# Nanobody mutants against a Bacilli aminopeptidase

The target is an aminopeptidase from Bacilli, possibly a single domain of it.

Target sequence: MTSTKKNESISEAALIKYANLAVQIGVNVQKNQLVIVHSDLEHAEFARFVQKAAYKAGASNVVMDWTDEETTKQQLVYATVETIAEFPEWKILRHKAWINQGAAFIRIISETPGIYNTVPSNRMSLLQKTPRKYLNFYYEKTRSYEIRWNLVVVPSFTWATTLFPTFNKEEAVSKLWGMILKGARADGEHPFNDCKFMIKTWKLGKIF

Starting nanobody, the first reference: EVQLVESGGGLVQAGGSLRLSCVASGILIDGKMMAWYRQPPGNERDWVATIIYSLLLYADSVKGRFTVSRDNAKNTLYLQMNSLEPEDTATYYCWDFSGEIWGQGTLVTVSS

This is the structural model for those sequences.
Amino acid sequence: MTSTKKNESISEAALIKYANLAVQIGVNVQKNQLVIVHSDLEHAEFARFVQKAAYKAGASNVVMDWTDEETTKQQLVYATVETIAEFPEWKILRHKAWINQGAAFIRIISETPGIYNTVPSNRMSLLQKTPRKYLNFYYEKTRSYEIRWNLVVVPSFTWATTLFPTFNKEEAVSKLWGMILKGARADGEHPFNDCKFMIKTWKLGKIF
Amino acid sequence: EVQLVESGGGLVQAGGSLRLSCVASGILIDGKMMAWYRQPPGNERDWVATIIYSLLLYADSVKGRFTVSRDNAKNTLYLQMNSLEPEDTATYYCWDFSGEIWGQGTLVTVSS
Repeated sequence: MTSTKKNESISEAALIKYANLAVQIGVNVQKNQLVIVHSDLEHAEFARFVQKAAYKAGASNVVMDWTDEETTKQQLVYATVETIAEFPEWKILRHKAWINQGAAFIRIISETPGIYNTVPSNRMSLLQKTPRKYLNFYYEKTRSYEIRWNLVVVPSFTWATTLFPTFNKEEAVSKLWGMILKGARADGEHPFNDCKFMIKTWKLGKIF
Repeated sequence: EVQLVESGGGLVQAGGSLRLSCVASGILIDGKMMAWYRQPPGNERDWVATIIYSLLLYADSVKGRFTVSRDNAKNTLYLQMNSLEPEDTATYYCWDFSGEIWGQGTLVTVSS
């Protein structure tokens, strides 16, 4: 903490700015474009900023594709191996439809430390391998620059408190946000100029 | 079974460089959040660096001197350590966030 005792909580304006960068620079959403936002429920507030930013940029529709790490954990613990290894045809078909409509994809990324520490390794392997098997056509198009996509890193509560164990939760999350925004070059006065470095994670999301 | 195995530690003089490796098995590190920690003799483990896709985060004490990276094809995490100082002497561990899995560590000793 600084000697000034300022409230250094990350501001809503900073999060809205980051969301605008993901939309405008990350995938450069076009007028009347479909946008798909992938996010865990823990990050729903930031995901809603991204959705709003996409509509303001002219998206025709924004589809929110939610996940929940706790629900995933329960499936990994309690479901059969056969169920974990399944990938429903409707998930395959919706990806094909999204790609055929020229959608842009924004994936909000974080992890909760320890969330899967009690899950047997064979079940963890299936979680990783199954989408790679059934959605390979999608992943090939991301690697070939045929679709627009961007990854946007956000803190999780447990990640923040693990990294900063002497801070309370709010302070730890705010500090981690500051580090992420700085690392992504999104915390300056002129983020559109600076964020060109942030969006280099995957060339596939860049506008050339 | 998930295992993380660090290597590349050793004795180096101040100002020198080392590259640490962490080979993962039982999981794919592609797309996972991974970190390096270090434990100086007689002290608590300290965070060193985190890698999340292309986003790299560093502790202030190592910023500008250390670089974290990974090779997804080899399932290996790296830590390039340059301009080493005696205060960098520690056992270095790689860490898998979601599994909370630690490697066994590799000792780095920096002599003055």

Every structure and every binding outcome on this page is computed, each outcome being a prediction drawn from a modelled interface, and nothing here was measured.

## CDR1 and the CDR3 backbone

The first mutant, D30G/S98D, ranked far lower than the reference, which stayed in place. In the reference, D30 in CDR1 formed a salt bridge with target R132, while S98 in CDR3 made backbone-to-backbone hydrogen bonds with target G114, I115 and Y116. The model could not place either new residue reliably. Glycine cannot pair with R132, and D98 brought a negative charge into a region that already holds target E111, so both changes may have hurt. The pair does not show which mattered more.

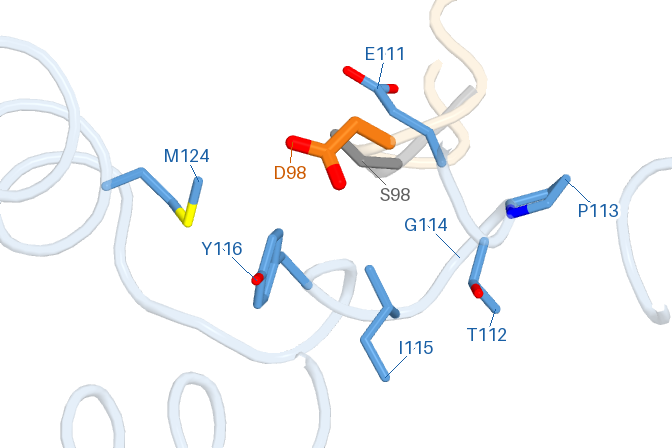
Close-up of S98D laid onto the earlier design's pose, with the old side chain in gray, the new one in orange and target residues E111, T112, P113, G114, I115, Y116 and M124 in blue. Dashes in these pictures mark polar contacts in a single prediction; the text follows the consensus of the predictions, so the two can differ.

L28I/S54A had a higher predicted affinity and became the new reference. L28, in CDR1, had touched target Q128 and hydrogen-bonded to it through its own backbone. I28 kept both contacts and also reached the target's K129. In CDR2, S54 had lain against target T201, whereas A54 lay against W202. Less polarity beside a tryptophan may have helped, but the two changes came together and cannot be credited separately.

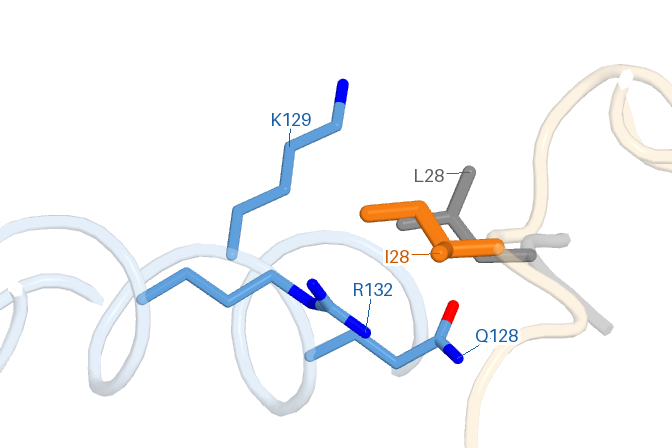
Close-up of L28I with target residues Q128, K129 and R132.

## The CDR3 aromatic and the edge of CDR1

F97L ranked about level with the reference, so F97 stayed. This CDR3 phenylalanine touched target P113 and W159 and shared a backbone hydrogen bond with G114. Leucine kept the hydrogen bond and the proline contact but lost W159. Nearby, the binder's I52 moved from W159 to I109, and W95 lost its contact with P113. A likely reading is that a nonpolar side chain is enough here, aromatic or not.

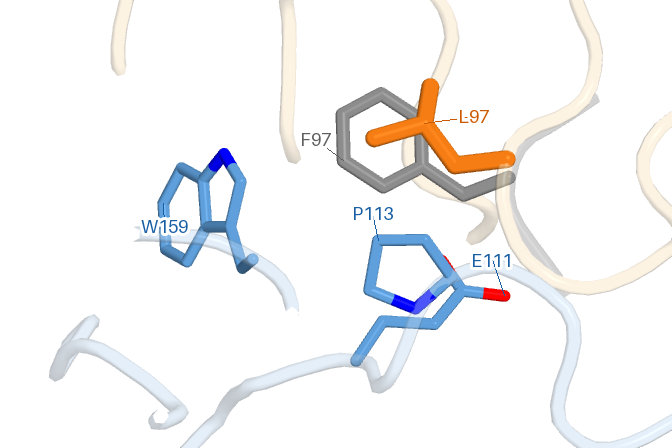
Close-up of F97L with target residues E111, P113 and W159.

With I28S, predicted affinity was far lower, and the reference was kept. I28 had rested on target Q128 and K129 and held Q128 through a backbone hydrogen bond; S28 had no steady contact with the target at all. The salt bridge from the binder's D30 to R132 disappeared too, as did the contact between M33 and S110. Serine is smaller and more polar than isoleucine or leucine, and it probably offered too little nonpolar surface to hold this edge of CDR1 in place.

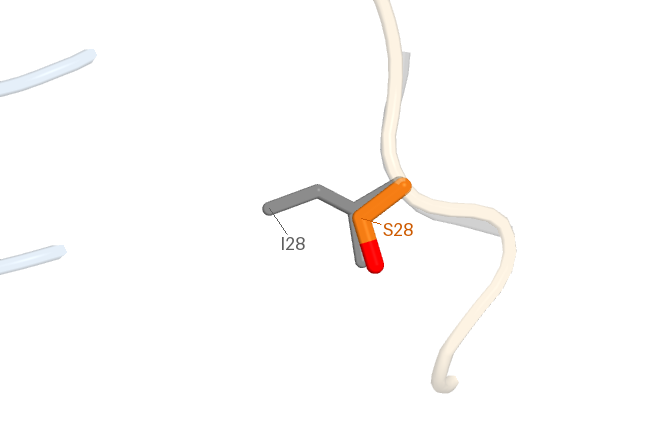
Close-up of I28S, with the old binder laid onto the new pose and no target residue close enough to be drawn.

## CDR2 and CDR3 together

L57F/S98G ranked far lower and was not carried forward. In CDR2, L57 had touched target W159 and I180; F57 kept both and added M179. In CDR3, S98 had touched Y116 and made backbone hydrogen bonds with I115, Y116 and N117. G98 bonded to E111, G114 and Y116 instead. Glycine's flexibility may have allowed that change of partners, but nothing here separates its effect from that of F57.

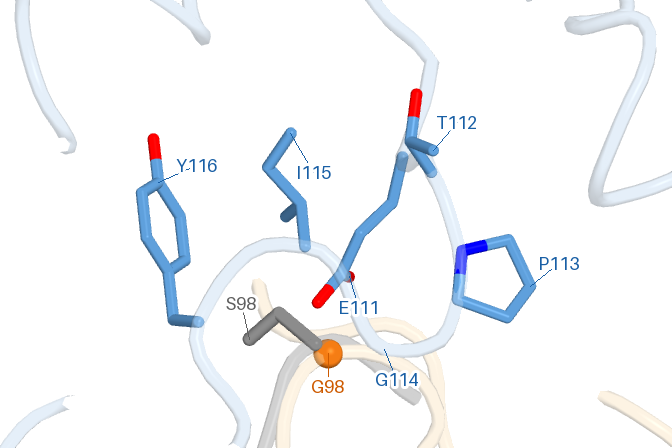
Close-up of S98G with target residues E111, T112, P113, G114, I115 and Y116.

## The center of CDR1

M33Q fell far below the reference, which remained unchanged. M33 sits in CDR1, where it touched target S110, E111 and W159 and gave a backbone hydrogen bond to E111. Q33 kept only the W159 contact. A polar amide is a poor match for tryptophan's broad nonpolar surface, and the lost hydrogen bond probably added to the cost.

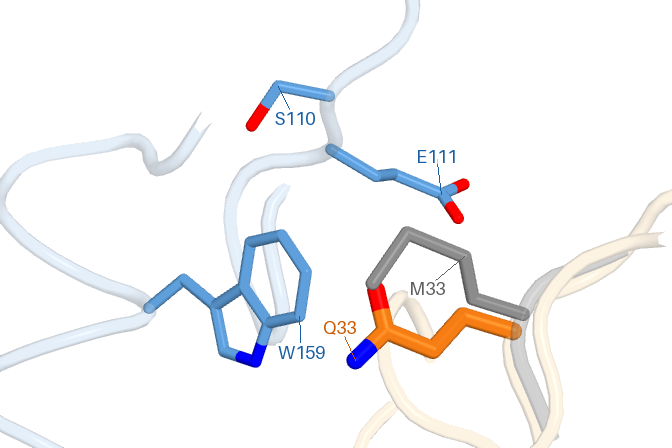
Close-up of M33Q with target residues S110, E111 and W159.

At the same position, M33W also ranked lower, though not as far, and M33 was retained. The tryptophan kept all three of methionine's side-chain neighbors and added target I109, yet the backbone hydrogen bond to E111 was gone. So were the D30 salt bridge with R132 and the I28 hydrogen bond to Q128, while the binder's D60 gained a salt bridge with K175. The bulk of W33 may have disturbed the rest of CDR1, costing more than the added contact returned.

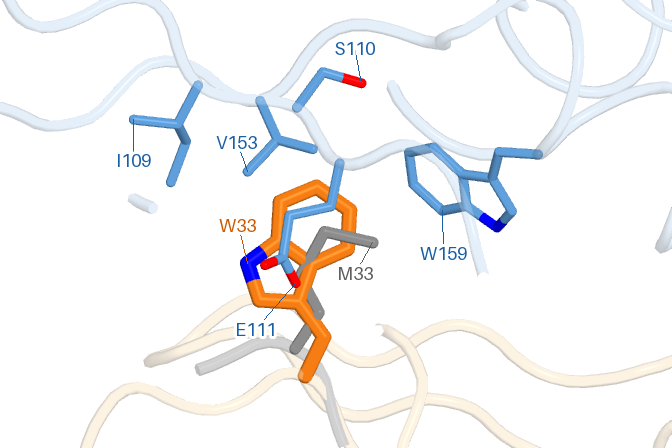
Close-up of M33W with target residues I109, S110, E111, V153 and W159.

## The CDR2 face

Changing I52 to lysine, I52K, gave a far lower predicted affinity, and the reference stood. I52 had lain against target V153 and W159. K52 touched I109 and formed a salt bridge with E111, but the whole pose shifted, and CDR1 lost contacts with Q128 and S110. The new charge pair evidently did not make up for these losses, perhaps because a charged side chain is costly to bury in a largely nonpolar patch.

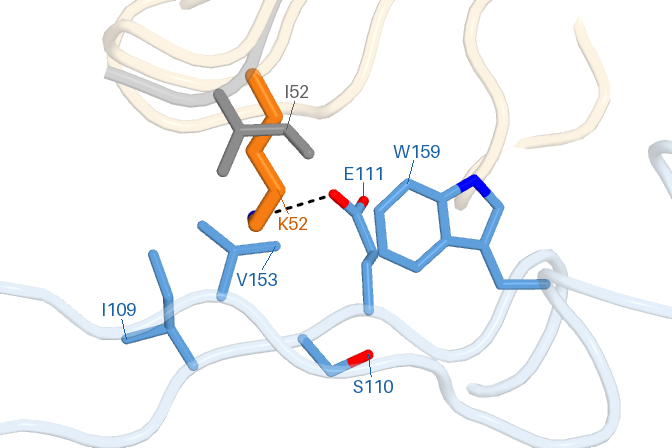
Close-up of I52K with target residues I109, S110, E111, V153 and W159.

L57I/G99A ranked lower, and neither change was kept. I57 still touched target W159 but exchanged I180 for M179. In CDR3, G99 had only grazed Y116 and N117, and A99 did no more than graze N117. Isoleucine is as nonpolar as leucine but branches closer to the backbone, which may suit this spot less well. With two changes made at once, that remains a guess.

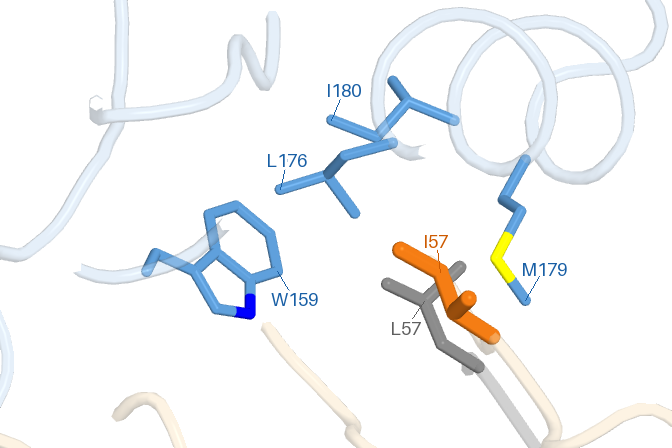
Close-up of L57I with target residues W159, L176, M179 and I180.

## The tip of CDR3 and its neighbors

G99L ranked higher and became the new reference. Where glycine had made only marginal contact, L99 settled against target Y116 and M124. The binder's D96 was also no longer close to the like-charged E111. The gain probably came from a nonpolar side chain covering nonpolar surface that glycine had left open.

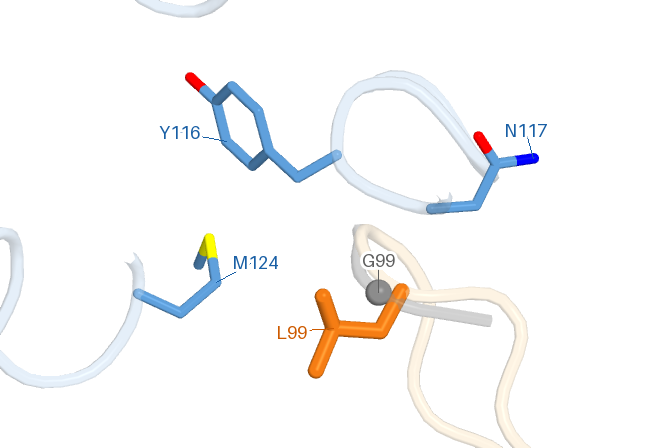
Close-up of G99L with target residues Y116, N117 and M124.

I27Y, in CDR1, ranked far lower, leaving the reference as it was. Both I27 and Y27 made only slight contact with target Q128. Elsewhere, M33 lost S110 and I52 lost W159, but F97L had also lost that second contact without a clear penalty. The contacts do not explain so large a drop.

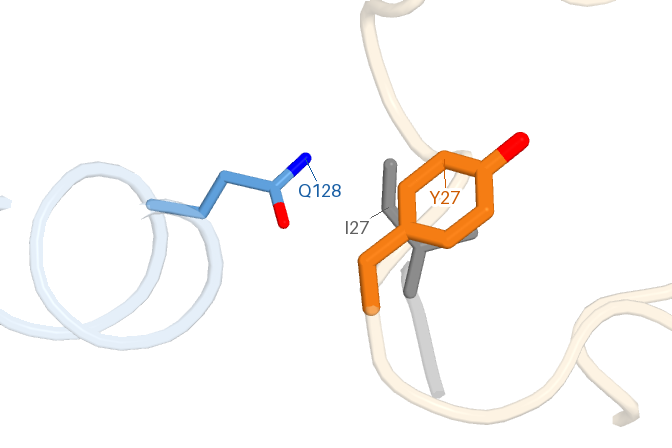
Close-up of I27Y with target residue Q128.

With L55F, predicted affinity rose, and the mutant became the reference. L55, in CDR2, had touched target V153, G183, A184 and F197. F55 kept the first three and exchanged F197 for I180, while the neighboring I52 gained I109. The larger, aromatic side chain probably filled this nonpolar pocket more fully.

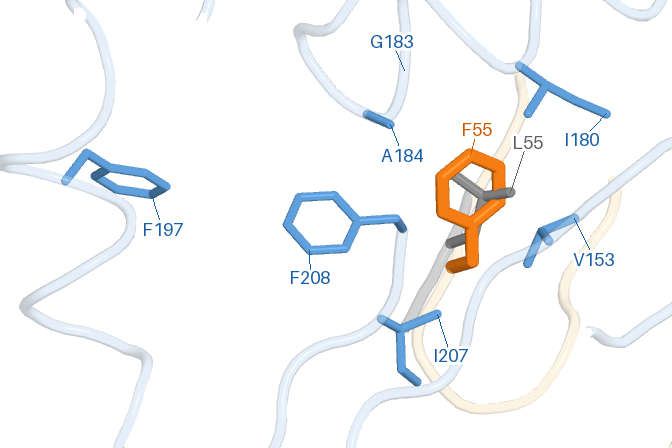
Close-up of L55F with target residues V153, I180, G183, A184, F197, I207 and F208.

## Positions 33 and 98 revisited

M33A came out about even with the reference, and methionine was kept. Alanine gave up the side-chain contacts with target S110 and W159 but preserved the backbone hydrogen bond to E111. Both glutamine and tryptophan had lost that bond and ranked lower. The comparison suggests that the backbone bond matters more here than the size of the side chain.

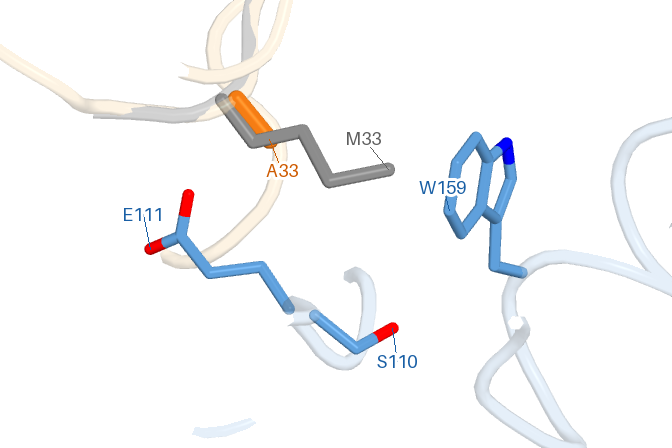
Close-up of M33A with target residues S110, E111 and W159.

S98P ranked lower, so serine stayed. P98 kept the backbone hydrogen bonds with target I115, Y116 and N117, still touched Y116 and added a contact with E111. On contacts alone it looks no poorer than serine, so the drop is unexplained.

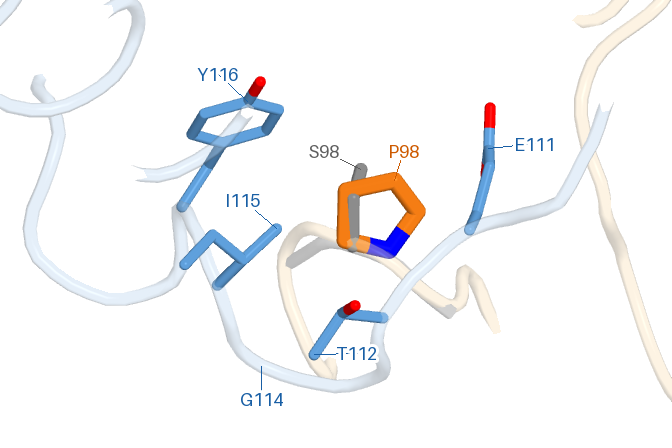
Close-up of S98P with target residues E111, T112, G114, I115 and Y116.

S98R also had a lower predicted affinity and did not replace the reference. R98 formed a salt bridge with target E111 and touched I115 and Y116, but the backbone hydrogen bond with I115 was lost. The binder's K32 also lost its own salt bridge with E111. Arginine therefore seems to have replaced one charge pair with another rather than adding one.

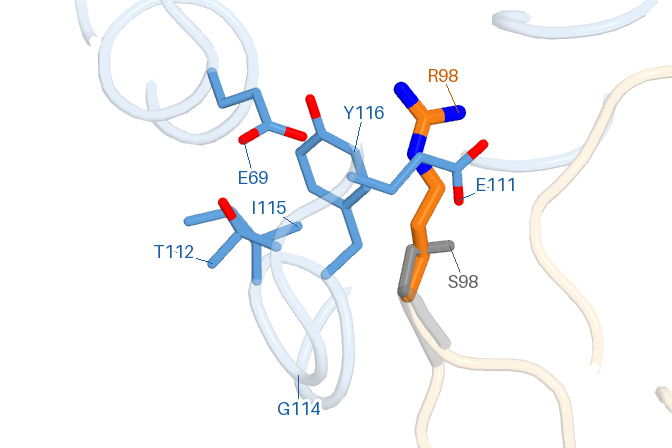
Close-up of S98R with target residues E69, E111, T112, G114, I115 and Y116.

## The best design

The best design was the L55F mutant, which also carried L28I, S54A and G99L. Its predicted affinity was far higher than that of the starting nanobody.

Best design: EVQLVESGGGLVQAGGSLRLSCVASGIIIDGKMMAWYRQPPGNERDWVATIIYAFLLYADSVKGRFTVSRDNAKNTLYLQMNSLEPEDTATYYCWDFSLEIWGQGTLVTVSS

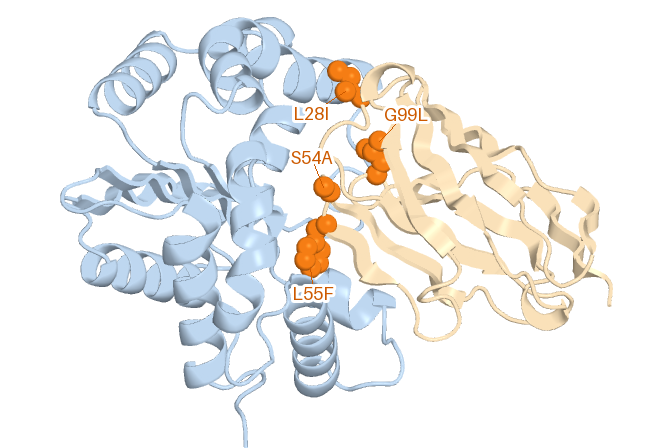
The whole final complex, with the target in pale blue, the binder in pale orange and the side chains that differ from the start shown as orange spheres.

## What this target wants from a binder

The predictions favor a largely nonpolar CDR2 surface. Position 55 does best with a large aromatic side chain against target V153, I180, G183 and A184. Position 52 favors isoleucine over lysine, even though lysine can pair with E111. Leucine at 57 remains the safest choice, although its alternatives were tried only alongside other changes.

In CDR1, position 28 calls for a nonpolar side chain beside Q128, and serine is best avoided. Position 33 tolerates methionine or alanine, both of which keep the backbone hydrogen bond to E111; glutamine and tryptophan lose it. D30 forms a salt bridge with R132 that looks worth keeping, but it was never changed alone. Position 27 favors isoleucine over tyrosine, for reasons the model does not reveal.

In CDR3, position 99 favors leucine, which covers Y116 and M124, and position 97 accepts phenylalanine or leucine. Serine at 98 outranked every replacement tried. Proline and arginine were each tested alone there, while aspartate and glycine came with second changes. The broader caution is that a new salt bridge with E111 did not rescue a mutant when other contacts were lost.